The binder, a nanobody, covers a surface of the bifunctional nuclease from Hoylesella shahii where strands bearing several nonpolar side chains meet loops and helices of mixed, often polar character. All structures and changes in binding described here come from computational modelling of the interface, and none has been measured.

Target sequence: MKSKIRLVFNNVAEIVGEERLGLLSLTDEEQTMELLIPCEREIKEQLTLRLKSRTVTSTLLPEVLWQMVLANTDANFEIIIDDIVDSQYRVLLYNTLTLQPTKLRASDAVLLSIIGNIPIYVETSLMARQATPFKKNSMGASLPINVLDDKLIEEALAKAIKHENYELASRINEEIKRRKDKLK

Starting nanobody sequence: DVQLVESGGGLVQPGGSLRLSCAASGFTISTYSMSWFRQAPGKEREFIGAIIWLGGYTYYAVSEKGRFTISRDNSKNTLYLQMNSLRPEDTAVYYCAALPRPNPFGSPDSVPYWGQGTLVTVSS

Predicted structure:
Amino acid sequence: MKSKIRLVFNNVAEIVGEERLGLLSLTDEEQTMELLIPCEREIKEQLTLRLKSRTVTSTLLPEVLWQMVLANTDANFEIIIDDIVDSQYRVLLYNTLTLQPTKLRASDAVLLSIIGNIPIYVETSLMARQATPFKKNSMGASLPINVLDDKLIEEALAKAIKHENYELASRINEEIKRRKDKLK
Amino acid sequence: DVQLVESGGGLVQPGGSLRLSCAASGFTISTYSMSWFRQAPGKEREFIGAIIWLGGYTYYAVSEKGRFTISRDNSKNTLYLQMNSLRPEDTAVYYCAALPRPNPFGSPDSVPYWGQGTLVTVSS
């Protein structure tokens, strides 16, 4: 009865206050639940590049290698996220004719899915354990306000105002006031 | 059945140290952002620090940087908080929290899983 759920790539999100990391958002087809995959900045940048322009990337190494794979088979491929092993998602790339799996990192699998238009799935019970409700108008992710140093907290305030997130801006301003009061 | 159980609280003198533990069951802590909060009497629950899933990056409230260290033992599915140079203002109930995404950590309203807490009292 349990099987796999088709995932749809949603976006690459920023984490306010953390430049080393990004979040890859995958949703179910109905956009009710999301699975978040953390990635390093380099993968975030590579995904963003492909979302903006296809012609710039056509001769990059991942695209070239994928074209060579396709030249050697008529098979279709699928990606499945089916387990968590050693604190990482286990992700398998399947050749649907041979059923031979190739293991890869989750962030690389998302990138390859975009490059090759390869469907991604997640095992149903894993989705139930790991996914959270999807909120379409979310402002993305942020580090806690009291983690930000004085320079970063001012930048976060400006960004919250720019995006018209006045609830967040109010919370940031309260922390700024608290820091000023401690100096008195 | 997600469950978080804190332990290691107690009475300690100013300048002392304590190590808190949070045993997790029903999920793998290494795929969650694990964090510590505290709540002093009459105050709001306050973020102390977190260790996030991939890469083990740690984040600390500015006021606590250098005194507190967060770590985890994946083989025991347990989160730790090492507290040094304790002060009377550190007296609070300390809570373990789990969130499948790294942010927002700063709002207790967004945290889906909490432990029941362990009391730390810093007094002469």

Residues are numbered sequentially along each chain, without an antibody numbering scheme. Each trial edits the current lead, initially the starting design, and is compared with it.

Trial 1, T31A/Y32S/L54D, comes out behind in the prediction and is dropped. In the lead, Thr31 of CDR1 rests against target Ile84, its neighbour Tyr32 grazes target Arg129 and Gln130, and Leu54 of CDR2 lies on target Pro38. The variant cannot be placed reliably. Shrinking one side chain and putting a charge beside a nonpolar ring could both cost packing, but their effects are not separated.

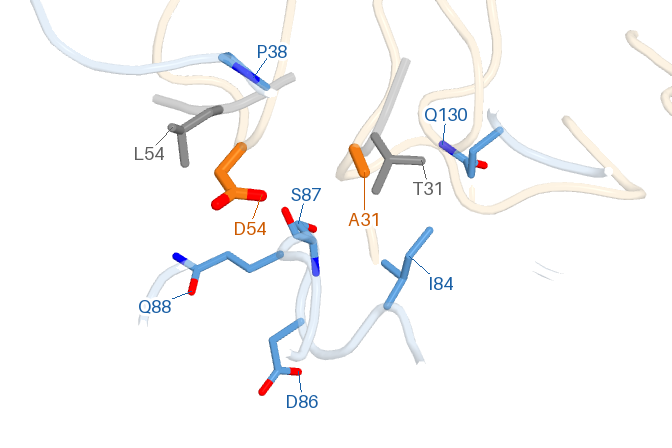
L54D and T31A laid onto the lead's pose near target Pro38 and Ile84, with old side chains gray, new ones orange and target residues blue. In every panel, a dashed line is a polar contact in that particular model; the text follows the consensus of the predictions, so the two can differ.

Trial 2 makes S30L/Y32D/L54F, and predicted binding is essentially unchanged. Binder position 30 trades target Ser87 for Gln88 and Tyr89, while Asp32 finds no lasting partner. The binder's larger Phe54 keeps target Pro38 and also reaches Leu21, Cys39 and Glu40. This wider contact brings no net benefit, possibly because the aspartate offsets it, and the lead stays.

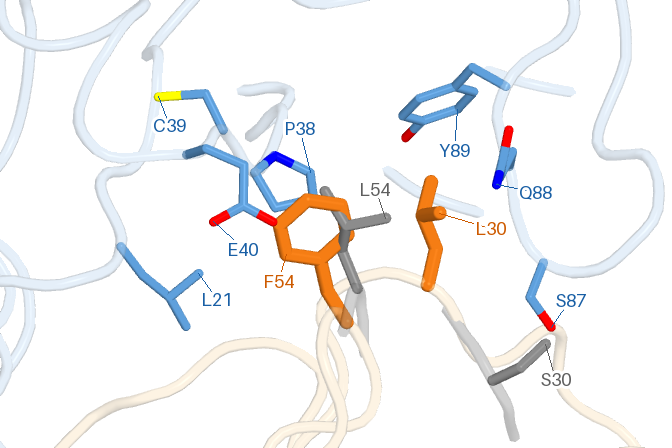
L54F and S30L with target Leu21, Pro38, Glu40, Ser87, Gln88 and Tyr89.

In trial 3, I29F/L54V/P100G, predicted affinity decreases. Binder Ile29 has no stable contact in the lead, Leu54 meets target Pro38, and Pro100 of CDR3 only brushes target Gln130 and Thr132. No dependable pose emerges for the variant, so the contacts cannot say which edit is responsible. The set is discarded.

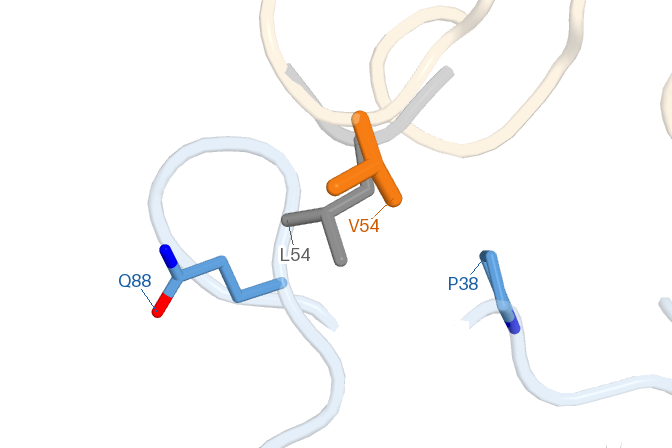
L54V laid onto the lead's pose beside target Pro38 and Gln88.

Trial 4, T31D/I52L/P100G, is predicted to be deleterious and is not kept. Binder Ile52 only skims target Leu21, and Pro100 is similarly peripheral, so the firmest contact at stake is that of binder Thr31 with target Ile84. Aspartate lacks threonine's methyl group and is costly to remove from water, which may suit that isoleucine poorly. The variant's placement is too uncertain to confirm this.

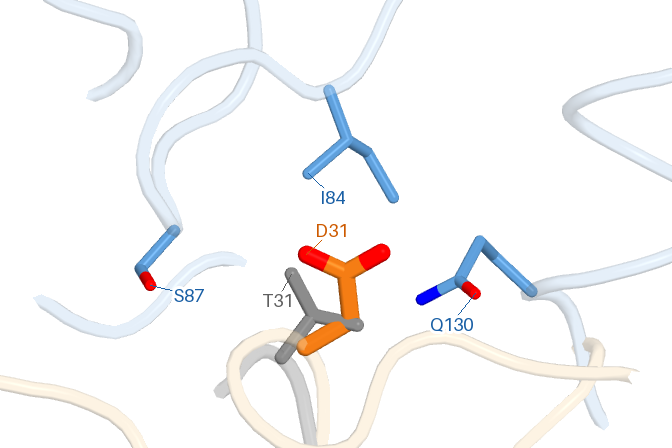
T31D superimposed on the lead's pose, with target Ile84, Ser87 and Gln130.

With T31D/L54D/P102S in trial 5, predicted binding is reduced, and the lead is retained. The three original side chains lie against target Ile84, Pro38 and Leu23, respectively. The model settles on no clear arrangement for the variant. A plausible reading is that charged or polar groups are poor partners for these hydrocarbon surfaces.

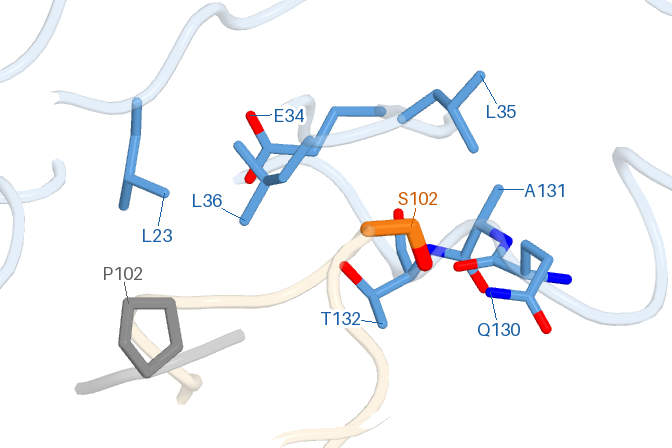
P102S laid onto the lead's pose near target Leu23, Leu36 and Thr132.

Trial 6 introduces Y32K/Y59P/P100L, and predicted affinity is lower. Binder Tyr32 and Pro100 touch the target only lightly, whereas Tyr59 of CDR2 hydrogen-bonds to target Glu18 and lies against Glu18, Leu143 and Val147. Proline has neither the reach nor the hydroxyl of tyrosine and restricts the backbone, making it a likely contributor. The variant lacks a trustworthy pose and is set aside.

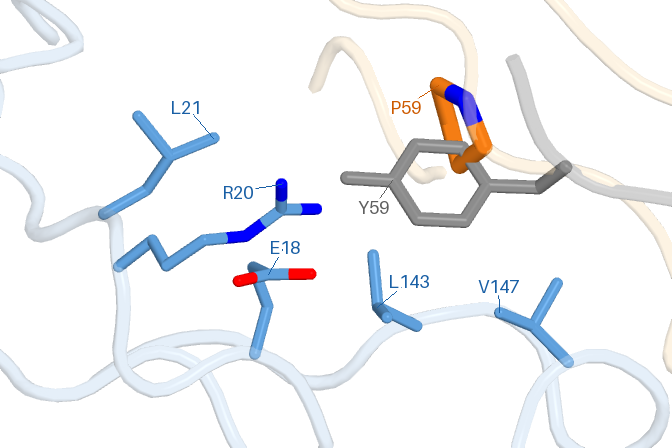
Y59P with target Glu18, Leu143 and Val147.

Trial 7, P100G/N103S, also comes out behind in the prediction. Both edits fall in CDR3, where Pro100 makes only glancing contact and Asn103 sits against target Ala141. The variant has no reliable bound structure, leaving the loss unexplained, and the starting design remains the current lead.

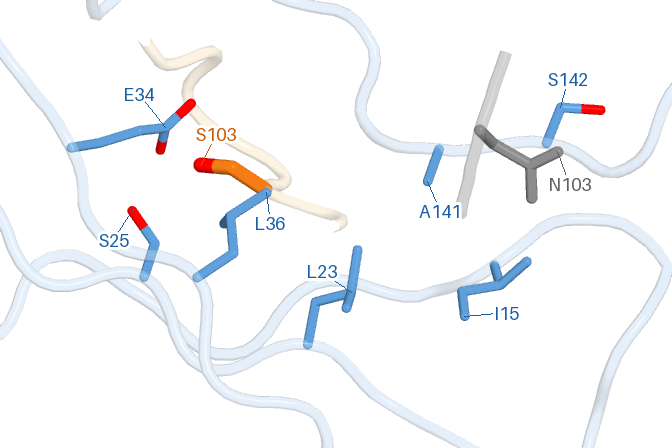
N103S superimposed on the lead's pose, with target Leu36, Ala141 and Ser142.

Trial 8 makes the single edit R101Q, and predicted affinity increases. Arg101 of CDR3 leans on target Leu36. Glutamine keeps that contact, adds target Gln130 and Thr132, and hydrogen-bonds to the Gln130 backbone, although binder Pro102 loses its contact with target Leu23. The shorter, neutral amide seems to fit this polar edge better in the loop as it stands. The variant becomes the current lead.

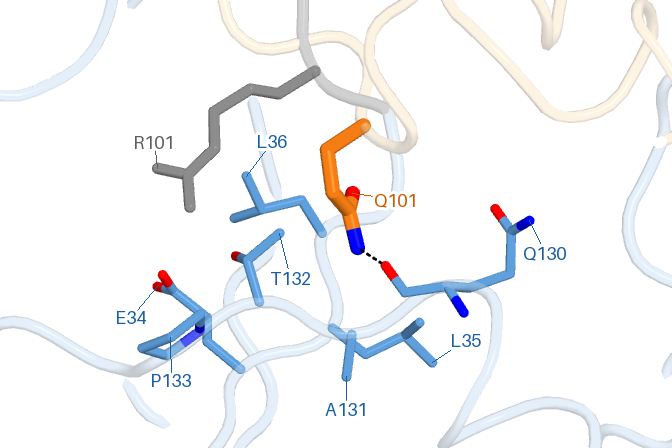
R101Q with target Leu36, Gln130 and Thr132.

Trial 9, T31N/F105L, is predicted to be beneficial. Binder Asn31 preserves the contact with target Ile84 and the main-chain hydrogen bond to target Gln130, and its amide adds a bond to the backbone of target Ser87. In CDR3, Leu105 scarcely reaches target Pro144, on which phenylalanine rested, but Pro100 and Pro102 settle against target Thr132 and Leu23, respectively. The new bond or the reseated loop could account for the gain, and both edits are carried forward.

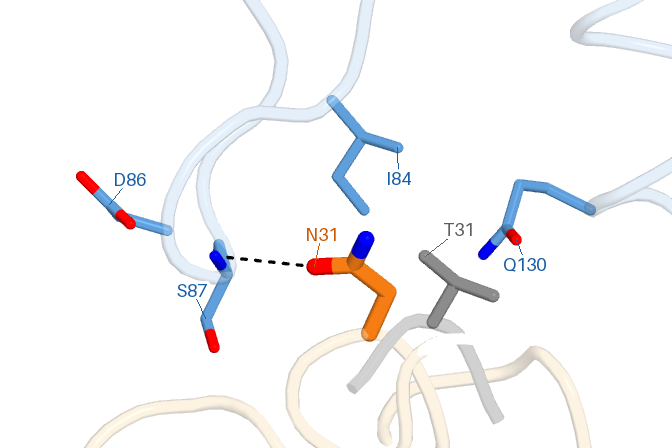
T31N with target Ile84, Ser87 and Gln130.

In trial 10, W53L/Y59H/Q101R, predicted binding is sharply reduced. In the lead, binder Trp53 lies on target Pro38 and bonds through its backbone to target Ser87, while binder Tyr59 and Gln101 hydrogen-bond to target Glu18 and Thr132, respectively. The variant cannot be positioned with confidence and is rejected. Disturbing three separate attachment points at once may be more than this interface tolerates.

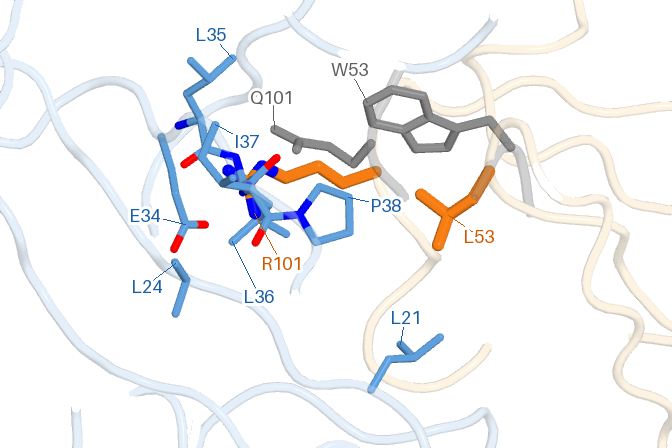
Q101R and W53L laid onto the lead's pose near target Leu21, Leu36 and Pro38.

Trial 11 combines N31T/N103W, and predicted affinity decreases. Where binder Asn103 just grazed target Leu36, tryptophan spreads across target Ile15, Glu18, Leu21 and Leu143. However, binder position 31 gives up its hydrogen bonds, Trp53 shifts from target Pro38 to Gln88, and binder Pro100 lifts off target Gln130 and Thr132. These losses appear to outweigh the added nonpolar contact, and the pair is not adopted.

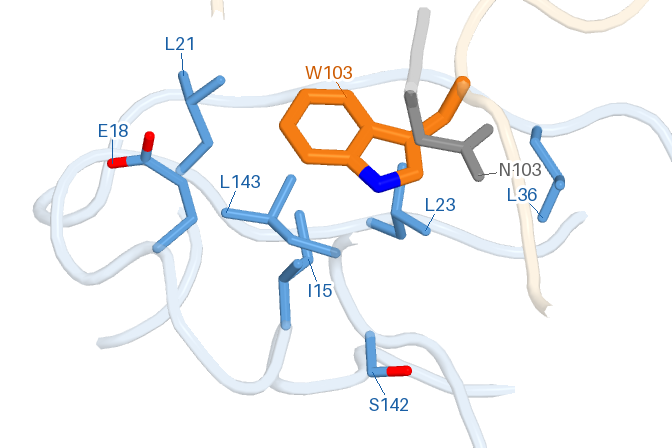
N103W with target Ile15, Glu18, Leu21 and Leu143.

Trial 12, Q101R alone, comes out behind in the prediction, in agreement with trial 8. Like glutamine, arginine contacts target Leu36 and Thr132 and hydrogen-bonds to the latter, so its own contacts do not explain the result. Elsewhere, the backbone of binder Asn31 loses its bond to target Gln130, and binder Pro100 leaves target Thr132. The longer side chain may be unsettling its neighbours, and the lead keeps glutamine.

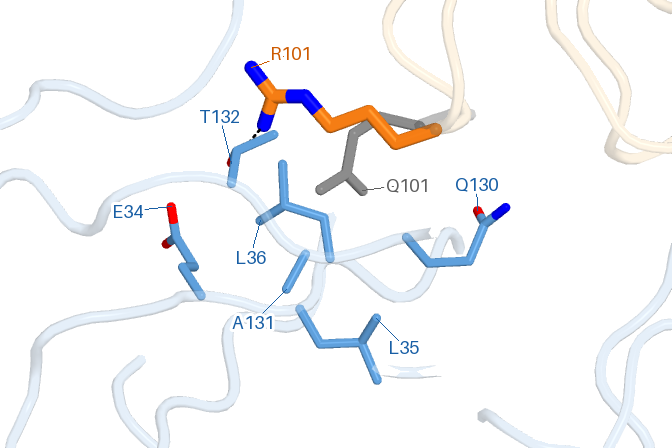
Q101R with target Leu36, Gln130 and Thr132.

With W53L/N103W/L105F in trial 13, predicted binding is improved. Binder Leu53 sits against target Ile84 and Ser87 instead of Pro38. The new Trp103 covers target Pro38, Ile15, Leu23 and Leu143 and hydrogen-bonds to the backbone of target Ser142, while the restored Phe105 lies on target Leu143 and Pro144. Binder Leu54 gains main-chain bonds to target Ser87 and contact with Tyr89, though binder Asn31 and Pro100 loosen their hold around target Gln130.

Comparison with trial 11 suggests that a smaller residue at binder position 53 leaves room for Trp103 on the nonpolar strand surface, but no edit is isolated. All three pass into the current lead.

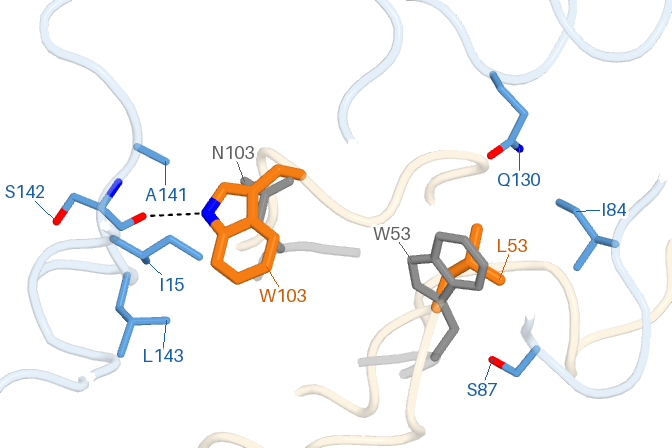
W53L and N103W with target Ile15, Ile84, Ser87, Ser142 and Leu143.

Trial 14, G55L/Y59V/P100G, is predicted to be strongly deleterious. Binder Val59 retains only target Val147, losing Leu143 and the hydrogen bond to Glu18. Leu55 of CDR2 reaches target Leu21 and Pro38, but binder Tyr57 comes away from target Arg20 and Leu21, perhaps crowded out. Binder Gly100 lacks the backbone bond that proline made to target Gln130. The weakened hold of both CDR2 tyrosines is a plausible cause, and the edits are dropped.

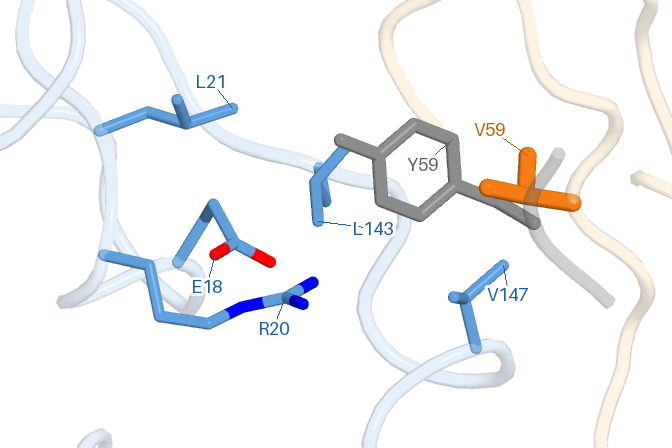
Y59V with target Glu18, Arg20, Leu21, Leu143 and Val147.

Trial 15 makes L54V/Y57D/W103Q, and predicted affinity is much lower. In the lead, binder Leu54 touches target Pro38, Gln88 and Tyr89, binder Tyr57 covers target Arg20 and Leu21, and binder Trp103 spans the nonpolar patch around target Leu23. No convincing pose is found for the variant. Exchanging two aromatic rings for smaller polar groups probably removes much of this packing, and the lead stands.

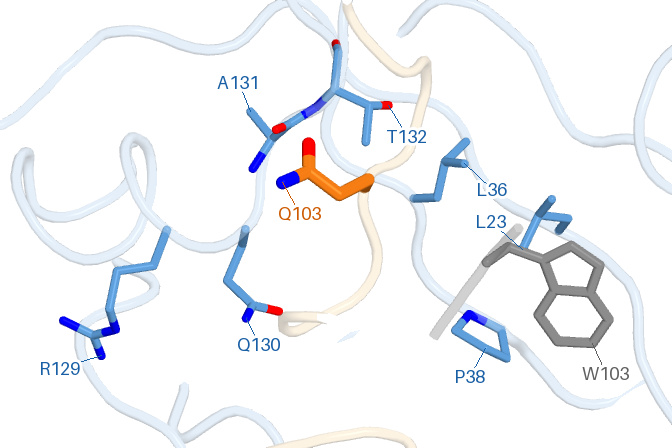
W103Q laid onto the lead's pose near target Leu23, Leu36 and Pro38.

Trial 16, L54V/P100G/Q101R, comes out ahead in the prediction and becomes the current lead. Binder Val54 holds target Pro38 and Tyr89 but gives up Gln88 and the bonds to Ser87. Binder Gly100 preserves the backbone bond to target Gln130, and the restored Arg101 lies along target Gln130 and Thr132 without glutamine's bond to the Arg129 backbone. Binder Tyr32 now rests on target Arg129, and framework Arg72 hydrogen-bonds to target Ser87.

These mixed changes do not clearly explain the gain. Each edit has appeared in losing variants, Q101R even on its own, so their effects seem to depend on the surrounding residues. Glycine may, for example, give a loop that now carries Trp103 the freedom to accommodate arginine.

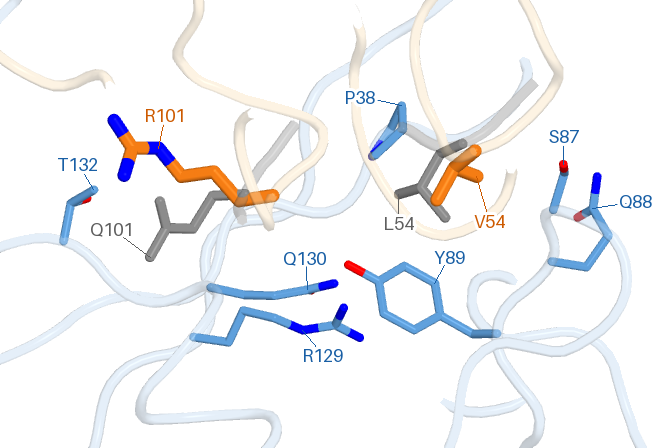
L54V and Q101R with target Pro38, Tyr89, Arg129, Gln130 and Thr132.

In trial 17, Y59M/P102L/F105Y, predicted affinity decreases steeply, and the edits are not kept. Binder Met59 retains target Leu143 but has no hydroxyl to offer target Glu18. Binder position 102 moves from target Pro38 to Tyr89 and bonds through its backbone to target Gln130, while binder Tyr105 leaves target Leu143 and Pro144 for Thr132. The main-chain bond between binder Gly55 and target Ser87 also disappears. Both the lost polar anchors and a displaced CDR3 could contribute.

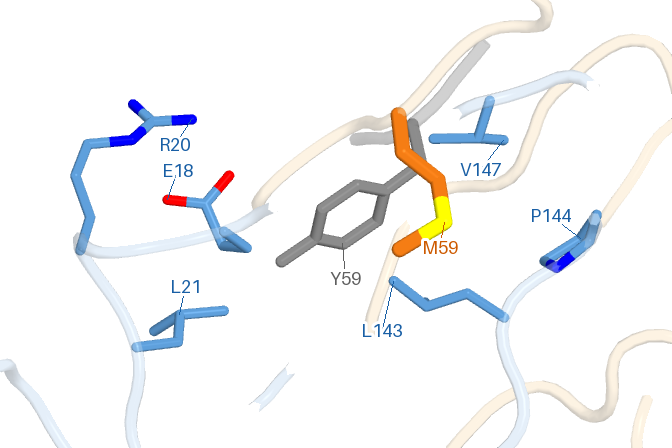
Y59M with target Glu18, Leu143, Pro144 and Val147.

The best design overall is that of trial 16, which differs from the start by T31N/W53L/L54V/P100G/N103W. Its predicted affinity is far higher than that of the start, and its interface is modelled with confidence.

Final nanobody sequence: DVQLVESGGGLVQPGGSLRLSCAASGFTISNYSMSWFRQAPGKEREFIGAIILVGGYTYYAVSEKGRFTISRDNSKNTLYLQMNSLRPEDTAVYYCAALGRPWPFGSPDSVPYWGQGTLVTVSS

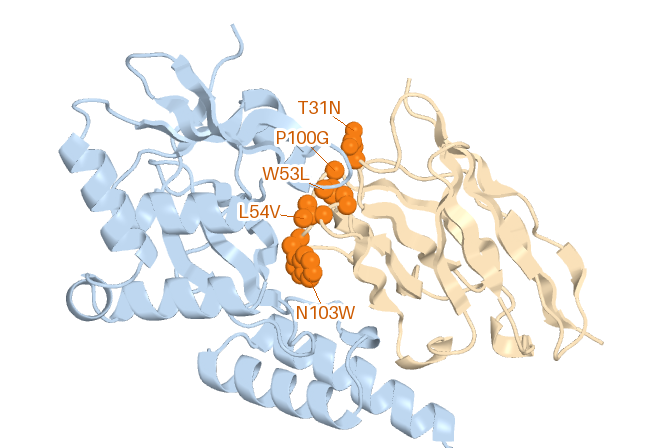
The whole final complex, with the target pale blue, the binder pale orange and side chains that differ from the start as orange spheres.

The predictions favor a binder that covers this target's nonpolar patch with rings from CDR3: Trp103 over target Ile15, Leu21, Leu23, Leu36 and Pro38, binder Pro102 against target Pro38, and binder Phe105 on target Leu143 and Pro144. Alongside that tryptophan, they favor modest aliphatic side chains at binder positions 53 and 54, facing target Ile84, Pro38 and Tyr89. They also favor keeping binder Tyr57 on target Arg20 and Leu21, and binder Tyr59, whose ring meets target Leu143 while its hydroxyl can bond to target Glu18.

Around this core, the preferred design is held by hydrogen bonds, mostly from its backbone, to target Ser87, Arg129, Gln130 and Asn146, the last through framework Phe47 and Val62. Binder position 31 suits a small, neutral polar residue beside target Ile84, while the choices at binder positions 100 and 101 depend on context. The predictions argue against aspartate at binder positions 31, 54 and 57, against replacing Tyr59 or Pro102, and against a bulky residue at position 55, although each of these cautions rests on edits made in combination.